Client: What is the target, and where is its site?

Consultant: It is an anti-sigma factor antagonist from Sphingobacteriaceae, and the site is a largely helical surface. All structures and binding outcomes here are computed predictions rather than measurements.

Client: Here is the target sequence: MIEIYKHENYCVLKIGKSEANLELADSLKNAVSATIEKGHIFIIVDFKQVDYVDSTFLAALVSALKEAMKHKGDIAVARLNKHIEHLFRLVRMDKVLMIFPDLPESFTGSFGRNSGGQS

And the starting design, a 63-residue helical minibinder: MKTAREILEEFLREKGGTEEAYEEAMRKYVEEAGGSYPDALIAMGDEPELLAEFFDRVKEELQ

Structure prediction before any mutation:
């Protein structure tokens, strides 16, 4: 289950299960698309409750990021445990999205990324 | 020119998922796409099943 709520200038997608796997991959993509459709293009996926992530979910996260960027938005992640953060760095997800230790006060994009910028 | 799928398939076939091989494949894709390294990885998002296999191979080889 993925909870969606607004936080300052971005939306939070909170993963409500301890395993982020294939079962949640479609839910993530749908939640991202729904959030963007409502005009919220900066999104943070909150992993506070997550103990395990598989490669299928990571791939879904990349696909969702691509969707957000097509709409001039961005996706970041927050509150990874140390094992999940290590996995993100191992597969270089840290090169494509920001990793926040806590939900930040604001989020308007990562790394000066400009794919789809003003258009 | 090579697509992200073709680059990933070559990586999985030839190099066995070493960190150096992954970086080499991504560098070539960035040059062909005219984008940055993060943009090349993001482009692979169109092939989620292949990307998941790639992530599994990286995890297996680099543990």
């Amino acid at each position: 289950m993925i909870e969606i709520y607004k936080h300052e200038n971005y939306c939070v997608l909170k993963i409500g299960k301890s395993e982020a796997n294939l079962e949640l991959a479609d839910s993530l993509k749908n939640a991202v698309s729904a959030t963007i459709e409502k005009g919220h293009i900066f999104i943070i996926v909150d992993f506070k409750q997550v103990d395990y992530v598989d490669s299928t979910f990571l791939a879904a996260l990349v696909s969702a990021l691509k969707e957000a960027m097509k709409h001039k938005g961005d996706i970041a992640v927050a509150r990874l445990n140390k094992h999940i953060e290590h996995l993100f760095r191992l597969v270089r997800m840290d090169k494509v999205l920001m990793i926040f230790p806590d939900l930040p006060e604001s989020f308007t994009g990562s790394f000066g990324r400009n794919s789809g910028g003003q258009s | 020119m090579k697509t992200a799928r073709e680059i990933l398939e070559e990586f999985l076939r030839e190099k066995g998922g070493t960190e150096e091989a992954y970086e080499e494949a991504m560098r070539k894709y960035v040059e062909e796409a005219g984008g940055s390294y993060p943009d090349a990885l993001i482009a692979m998002g169109d092939e989620p099943e292949l990307l998941a296999e790639f992530f599994d191979r990286v995890k297996e080889e680099l543990q």

The first step makes three binder mutations: Pro38→Glu, Asp56→Thr and Val58→Trp. The original residues pack on target Val96, hydrogen-bond to target Ser55 and pack on target Val91, respectively. What happens?

Consultant: The variant badly underperforms the start in silico, with no reliable pose. A charge or a bulky ring may fit poorly against those valines, but the effects cannot be separated.

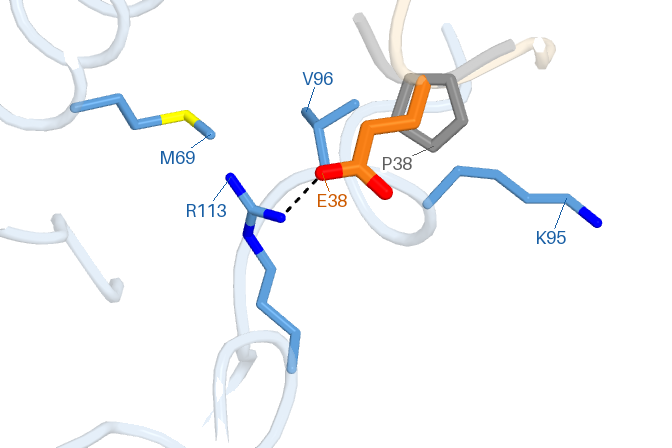
Pro38→Glu near target Met69, Lys95 and Val96, with old side chains gray, new ones orange and target residues blue. These views use one predicted model apiece and draw its polar contacts as dashes; only those that persist from model to model count as bonds in the text.

Client: What about Glu23→His, Asp46→Ile and Pro48→Asp? Glu23 and Asp46 form salt bridges with target Arg92 and Lys66, while Pro48 grazes target Lys29, Ala59 and Ser63.

Consultant: They are predicted to be very damaging, and the binder has no convincing placement. Removing two partners of the target's positive charges is a plausible cause.

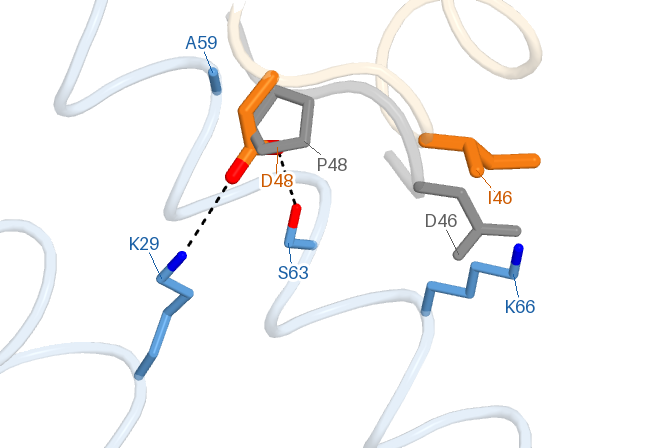
Pro48→Asp and Asp46→Ile with target Lys29, Ala59, Ser63 and Lys66.

Client: And Asp46→Glu with Leu62→Ile? Asp46 pairs with target Lys66, and Leu62 rests on target Leu90.

Consultant: The pair is predicted to diminish binding, leaving the pose uncertain. Charge and hydrophobicity are preserved, so reach or branching may matter.

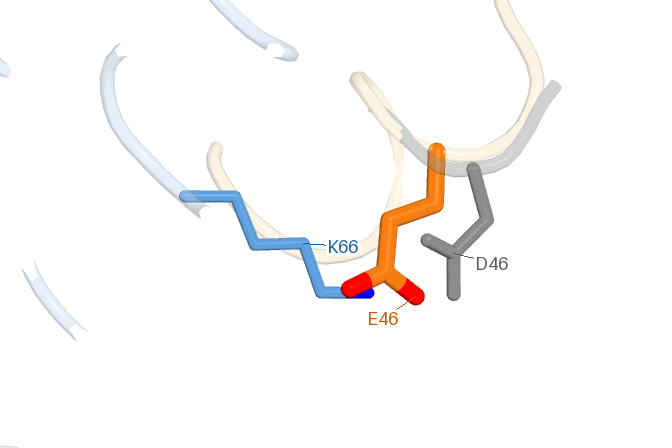
Asp46→Glu overlaid on the earlier pose, beside target Lys66.

Client: Next come Val58→Asn and Leu62→Val, where the binder touches target Val91 and Leu90.

Consultant: This underperforms severely in silico, without a dependable pose. One side chain turns polar and the other shortens, probably weakening the cover over that nonpolar patch. The start remains the current lead.

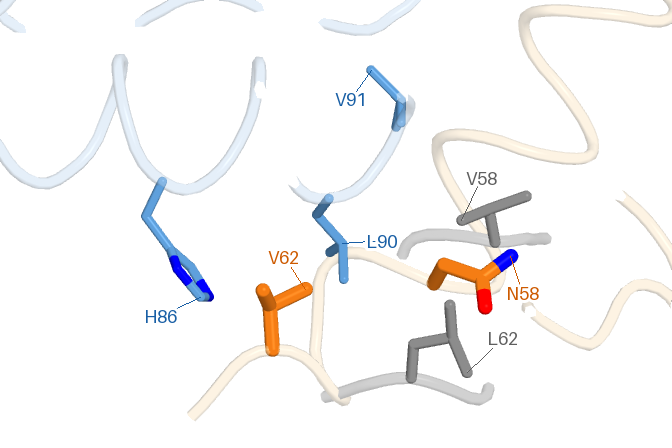
Leu62→Val and Val58→Asn overlaid on the earlier pose, near target His86, Leu90 and Val91.

Client: How about Glu19→Asp and Val58→Ile? Glu19 makes a salt bridge with target Arg92, and Val58 meets target Val91.

Consultant: They are predicted to boost binding greatly, and both enter the current lead. Ile58 still meets Val91, while Asp19 has no lasting target contact. Binder Tyr37 now packs on Arg92 and hydrogen-bonds to Val91's backbone, and binder Ala43 gains a backbone hydrogen bond to target Lys66. Perhaps the shorter acid frees Arg92 for Tyr37, though neither mutation is isolated here.

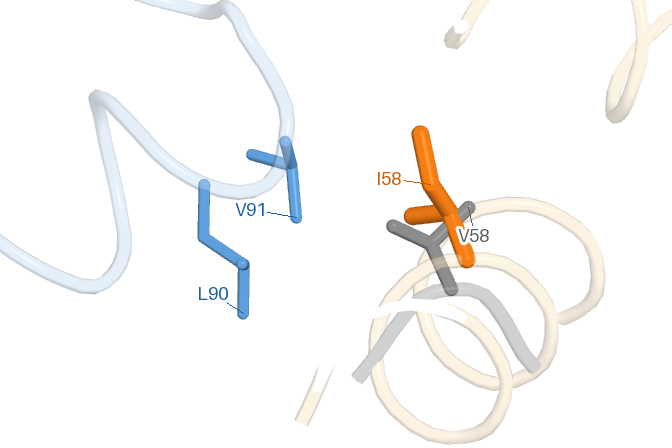
Val58→Ile beside target Leu90 and Val91.

Client: Then Pro48→Asn and Ala52→Asn, in helix 4? Pro48 brushes target Ala59 and Ser63, and Ala52 sits against target Ser55.

Consultant: Predicted binding diminishes sharply, and no clear pose emerges. The close approach between helices may leave little room for polar amides.

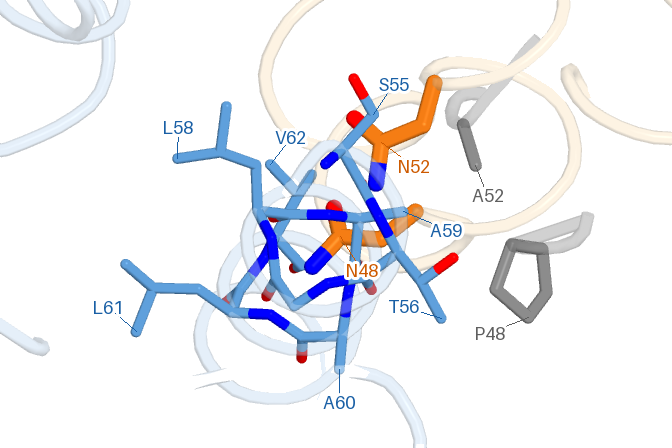
Ala52→Asn and Pro48→Asn overlaid on the earlier pose, along target Ser55 through Val62.

Client: What does Ala4→Leu do? This helix 1 alanine only just reaches target Arg92.

Consultant: It outperforms the current lead in silico and is kept. Leu4 packs on target Val91 and Arg92, suggesting that extra nonpolar reach helps cover the site's edge, including the arginine's hydrocarbon stem.

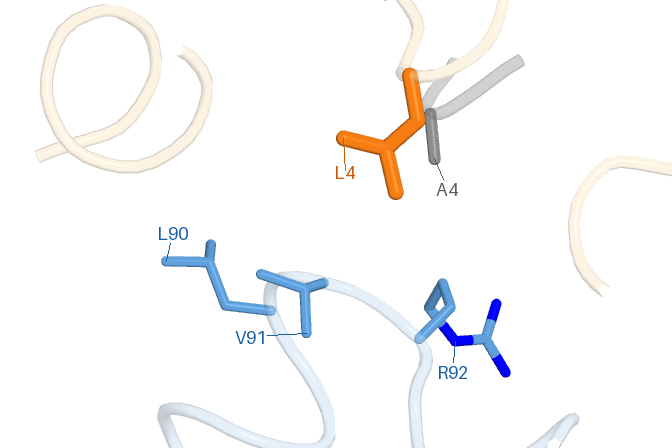
Ala4→Leu near target Leu90, Val91 and Arg92.

Client: Now Leu4→Glu and Leu51→Phe. Leu4 has those two contacts, and Leu51 lies on target Ala59 and Val62.

Consultant: The combination is predicted to be highly damaging. Glu4 forms salt bridges with target Arg92 and Lys95 but leaves Val91. Phe51 contacts target Ser55, Leu58 and Ala59, and the backbone hydrogen bonds from binder Ala43 and Gly45 to target Lys66 and Ser63 disappear. The ring may shift helix 3, at a cost the salt bridges cannot repay.

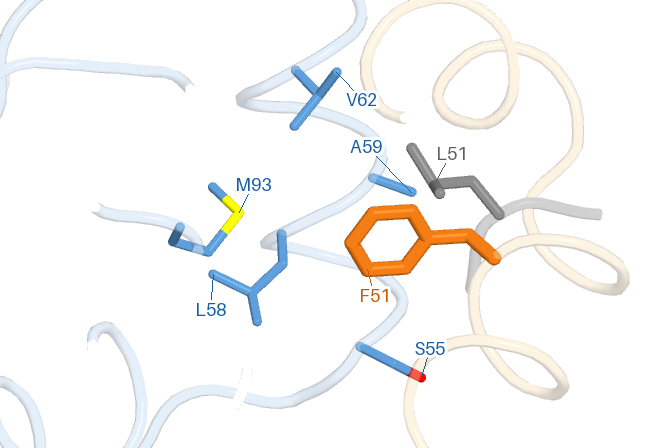
Leu51→Phe among target Ser55, Leu58, Ala59, Val62 and Met93.

Client: What of Leu4→His, Leu51→Met and Phe55→Met? Besides those leucine contacts, this involves binder Phe55, which spans target Ser55, Leu58, Ala59, Val62, Val91 and Met93.

Consultant: In silico it underperforms by a wide margin, with no trustworthy pose. Flexible methionine may be a poor substitute for that broad ring, although either other mutation could contribute.

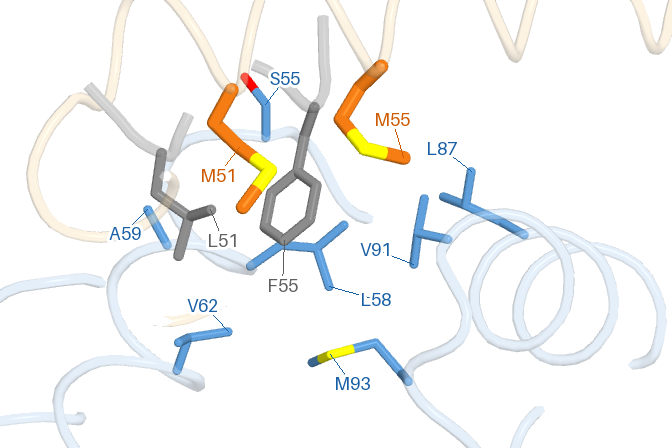
Phe55→Met and Leu51→Met near target Leu58, Ala59, Val62, Val91 and Met93.

Client: And Ile58→Leu with Lys59→Ala? Ile58 touches target Val91, while Lys59 hydrogen-bonds to target Ser55 and lies along target Leu87.

Consultant: Together they are predicted to diminish binding. Leu58 keeps Val91, but Ala59 merely grazes target Leu90. Binder Ala52 gains a backbone hydrogen bond to Ser55, and Leu4 loses Val91. Losing lysine's long reach seems a likely cost.

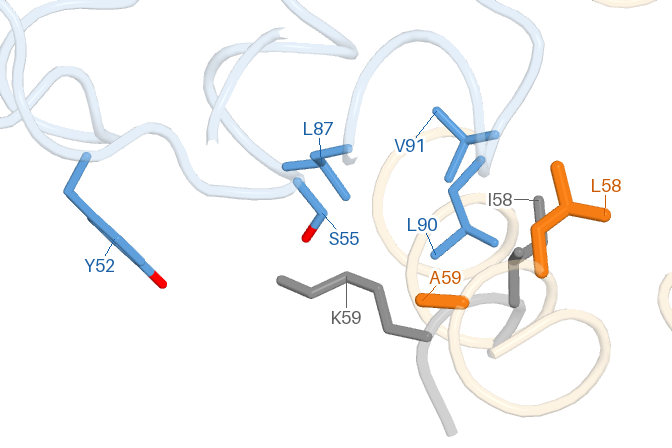
Lys59→Ala and Ile58→Leu near target Ser55, Leu87, Leu90 and Val91.

Client: What if Ile58→Val alone restores the original residue against target Val91?

Consultant: It is predicted to be tolerated, with little change, so the current lead keeps Ile58. Val58 holds the contact, though Leu4 slips off Val91. This suggests the earlier gain owed more to Glu19→Asp.

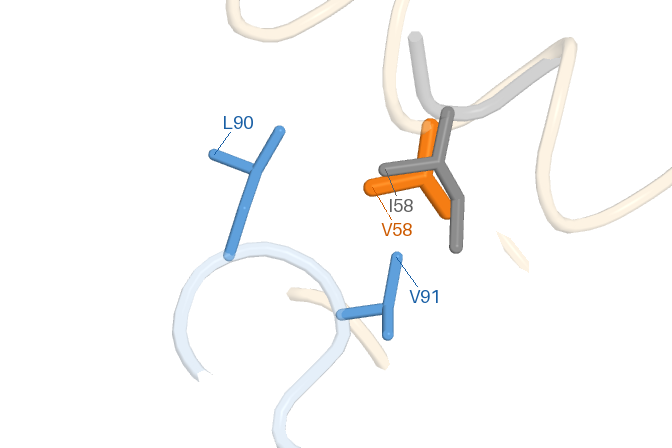
Ile58→Val beside target Leu90 and Val91.

Client: How does Pro38→Ala fare? In the current lead, this helix 3 proline leans on target Lys95.

Consultant: Predicted binding is essentially unchanged, and Pro38 stays. Alanine also reaches Lys95, so the proline ring seems dispensable. Leu4 again loses Val91 without evident penalty.

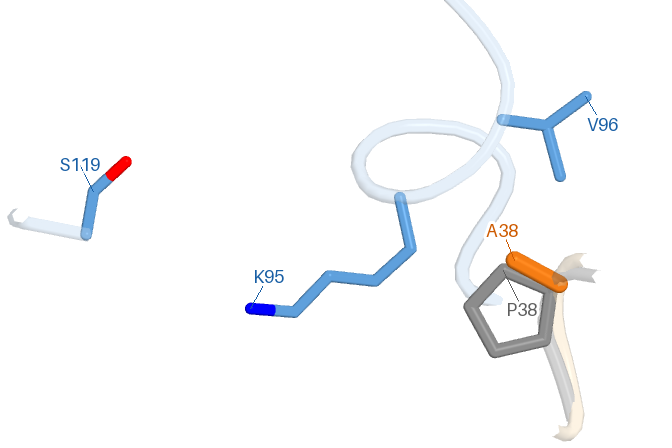
Pro38→Ala near target Lys95 and Val96.

Client: And Leu41→Phe, where helix 3 meets target Val96?

Consultant: That is predicted to be severely damaging. Phe41 touches target Val62 and Met93 as well as Val96, but Leu4 loses both its contacts and Tyr37 its hydrogen bond. Binder Asp19 and Tyr22 now engage target Arg92, with Tyr22 bonding to Val91's backbone. The ring apparently forces a less favorable arrangement despite touching more.

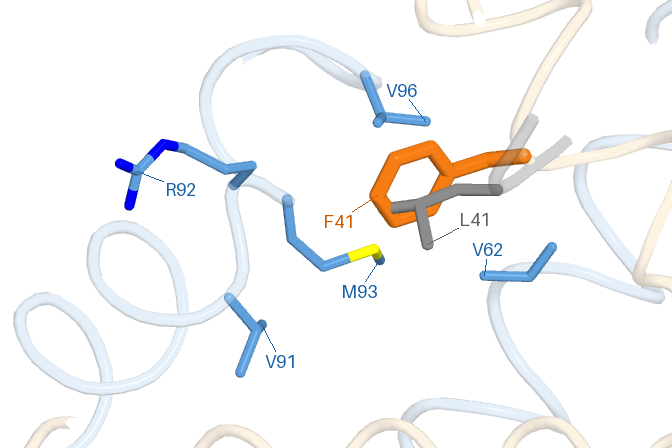
Leu41→Phe among target Val62, Val91, Arg92, Met93 and Val96.

Client: The next step combines Gly16→Ala, Glu47→Asp and Ile58→Val. Gly16 in helix 1 and Glu47 in a loop make no persistent target contact, and Ile58 packs on target Val91.

Consultant: The set is predicted to be advantageous and becomes the current lead. Val58 retains Val91, and the other two stay off the target. Leu4 loses Val91 and binder Lys59 its hydrogen bond, so contacts do not explain the gain. Since Ile58→Val alone is neutral, the others may steady the fold; alanine generally suits helices better than glycine.

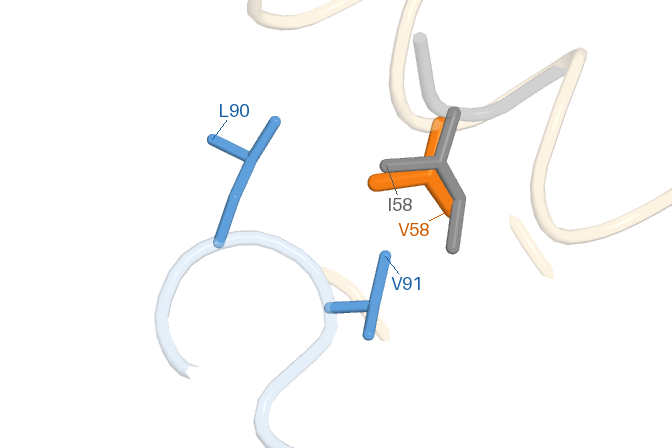
Ile58→Val with target Leu90 and Val91.

Client: What about Ile42→Leu, Asp46→Asn and Leu51→Phe? Ile42 covers target Leu65, Lys66, Met69 and Val96, Asp46 pairs with Lys66, and Leu51 touches target Ala59 and Val62.

Consultant: They are predicted to diminish binding substantially. Leu42 trades packing on Lys66 for a backbone hydrogen bond, neutral Asn46 loses the salt bridge, and Phe51 adds target Leu58. Tyr37 leaves target Arg92, and the Ala43 and Gly45 backbone bonds vanish, as in the other Phe51 variant. Both crowding and lost charge could contribute.

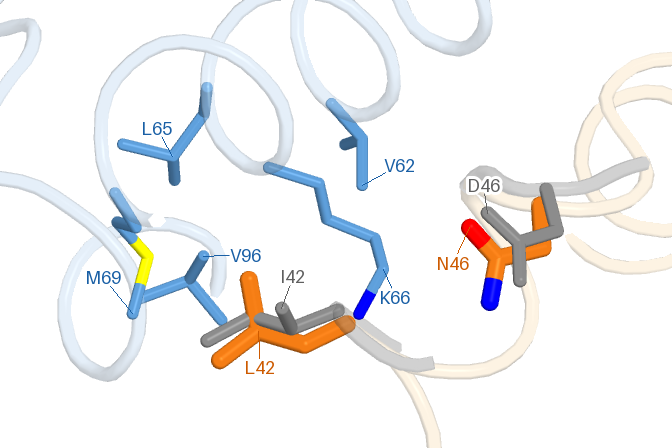
Ile42→Leu and Asp46→Asn near target Val62, Leu65, Lys66, Met69 and Val96.

Client: Then Tyr37→Phe, Ala43→Trp and Asp56→Thr? The original residues hydrogen-bond to target Val91, Lys66 and Ser55, respectively, and Tyr37 also packs on target Arg92.

Consultant: This variant strongly underperforms in silico. Phe37 keeps Arg92 but lacks the hydroxyl to bond with Val91's backbone. Trp43 and Thr56 preserve their hydrogen bonds, binder Ile42 adds one to Lys66, and binder Pro48 loses target Ala59. The missing hydroxyl is a reasonable suspect, as is tryptophan's bulk.

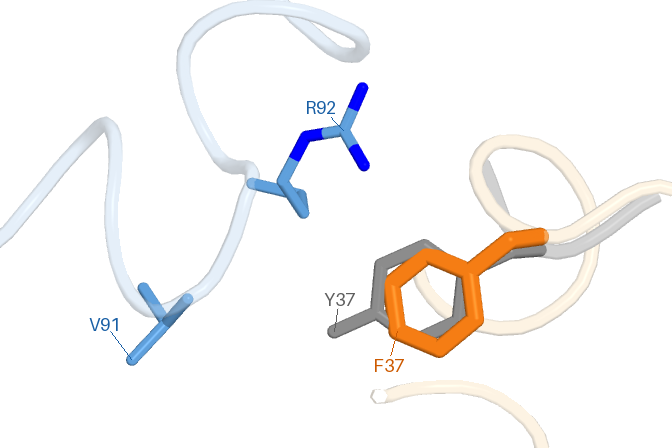
Tyr37→Phe beside target Val91 and Arg92.

Client: And Ile42→Ala, Pro48→Val and Ala52→Phe? Ile42 covers the patch around target Leu65, Pro48 touches target Ala59, and Ala52 meets target Ser55.

Consultant: The predicted damage is large, and the pose is unresolved. Alanine probably leaves that patch uncovered, while phenylalanine may crowd Ser55.

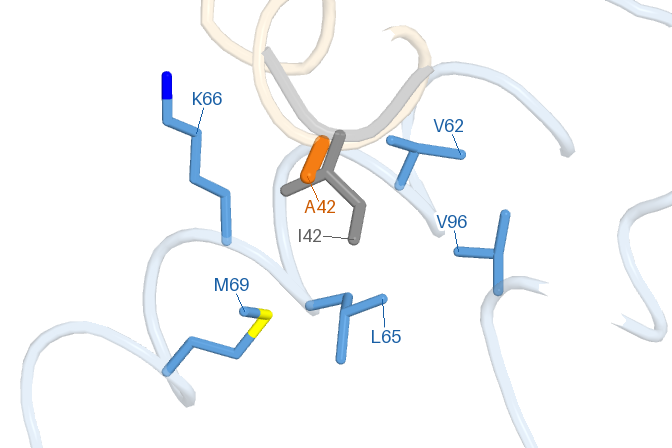
Ile42→Ala overlaid on the earlier pose, near target Val62, Leu65, Lys66, Met69 and Val96.

Client: Which design is best overall?

Consultant: The one carrying Ala4→Leu, Gly16→Ala, Glu19→Asp and Glu47→Asp, with valine back at 58. It far outperforms the start in silico, and its interface is confidently predicted.

Its sequence is: MKTLREILEEFLREKAGTDEAYEEAMRKYVEEAGGSYPDALIAMGDDPELLAEFFDRVKEELQ

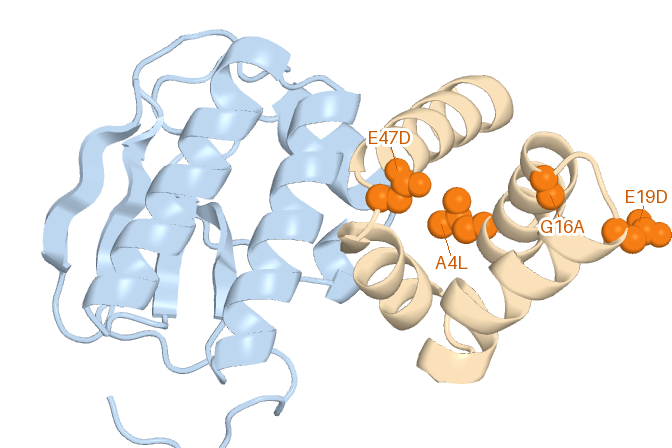
The final complex, with the target pale blue, the binder pale orange and side chains differing from the start as orange spheres.

Client: So what does this target want from a binder?

Consultant: The predictions favor snug nonpolar packing from helices 3 and 4. Binder Leu41 and Ile42 cover target Val96, Leu65 and Met69. Binder Leu51 and Phe55 cover the surface around target Ala59 and Val62, while valine or isoleucine at 58 and Leu62 meet target Val91 and Leu90. Binder Lys59 supplies a long chain against target Leu87.

Around that core, they favor leucine at binder position 4 and tyrosine at 37 against target Arg92, with the shorter acid at 19. Binder Asp46 pairs with target Lys66, Asp56 bonds to target Ser55, and the backbone at 43 and 45 stays within hydrogen-bonding reach of the target. Proline or alanine serves at 38.

They disfavor phenylalanine at binder position 41 and, less certainly because those mutations come in groups, phenylalanine at 51, larger residues at 52, smaller ones at 42 or 62, and a polar or bulky one at 58. Extra contacts or salt bridges are best avoided when they displace the existing fit.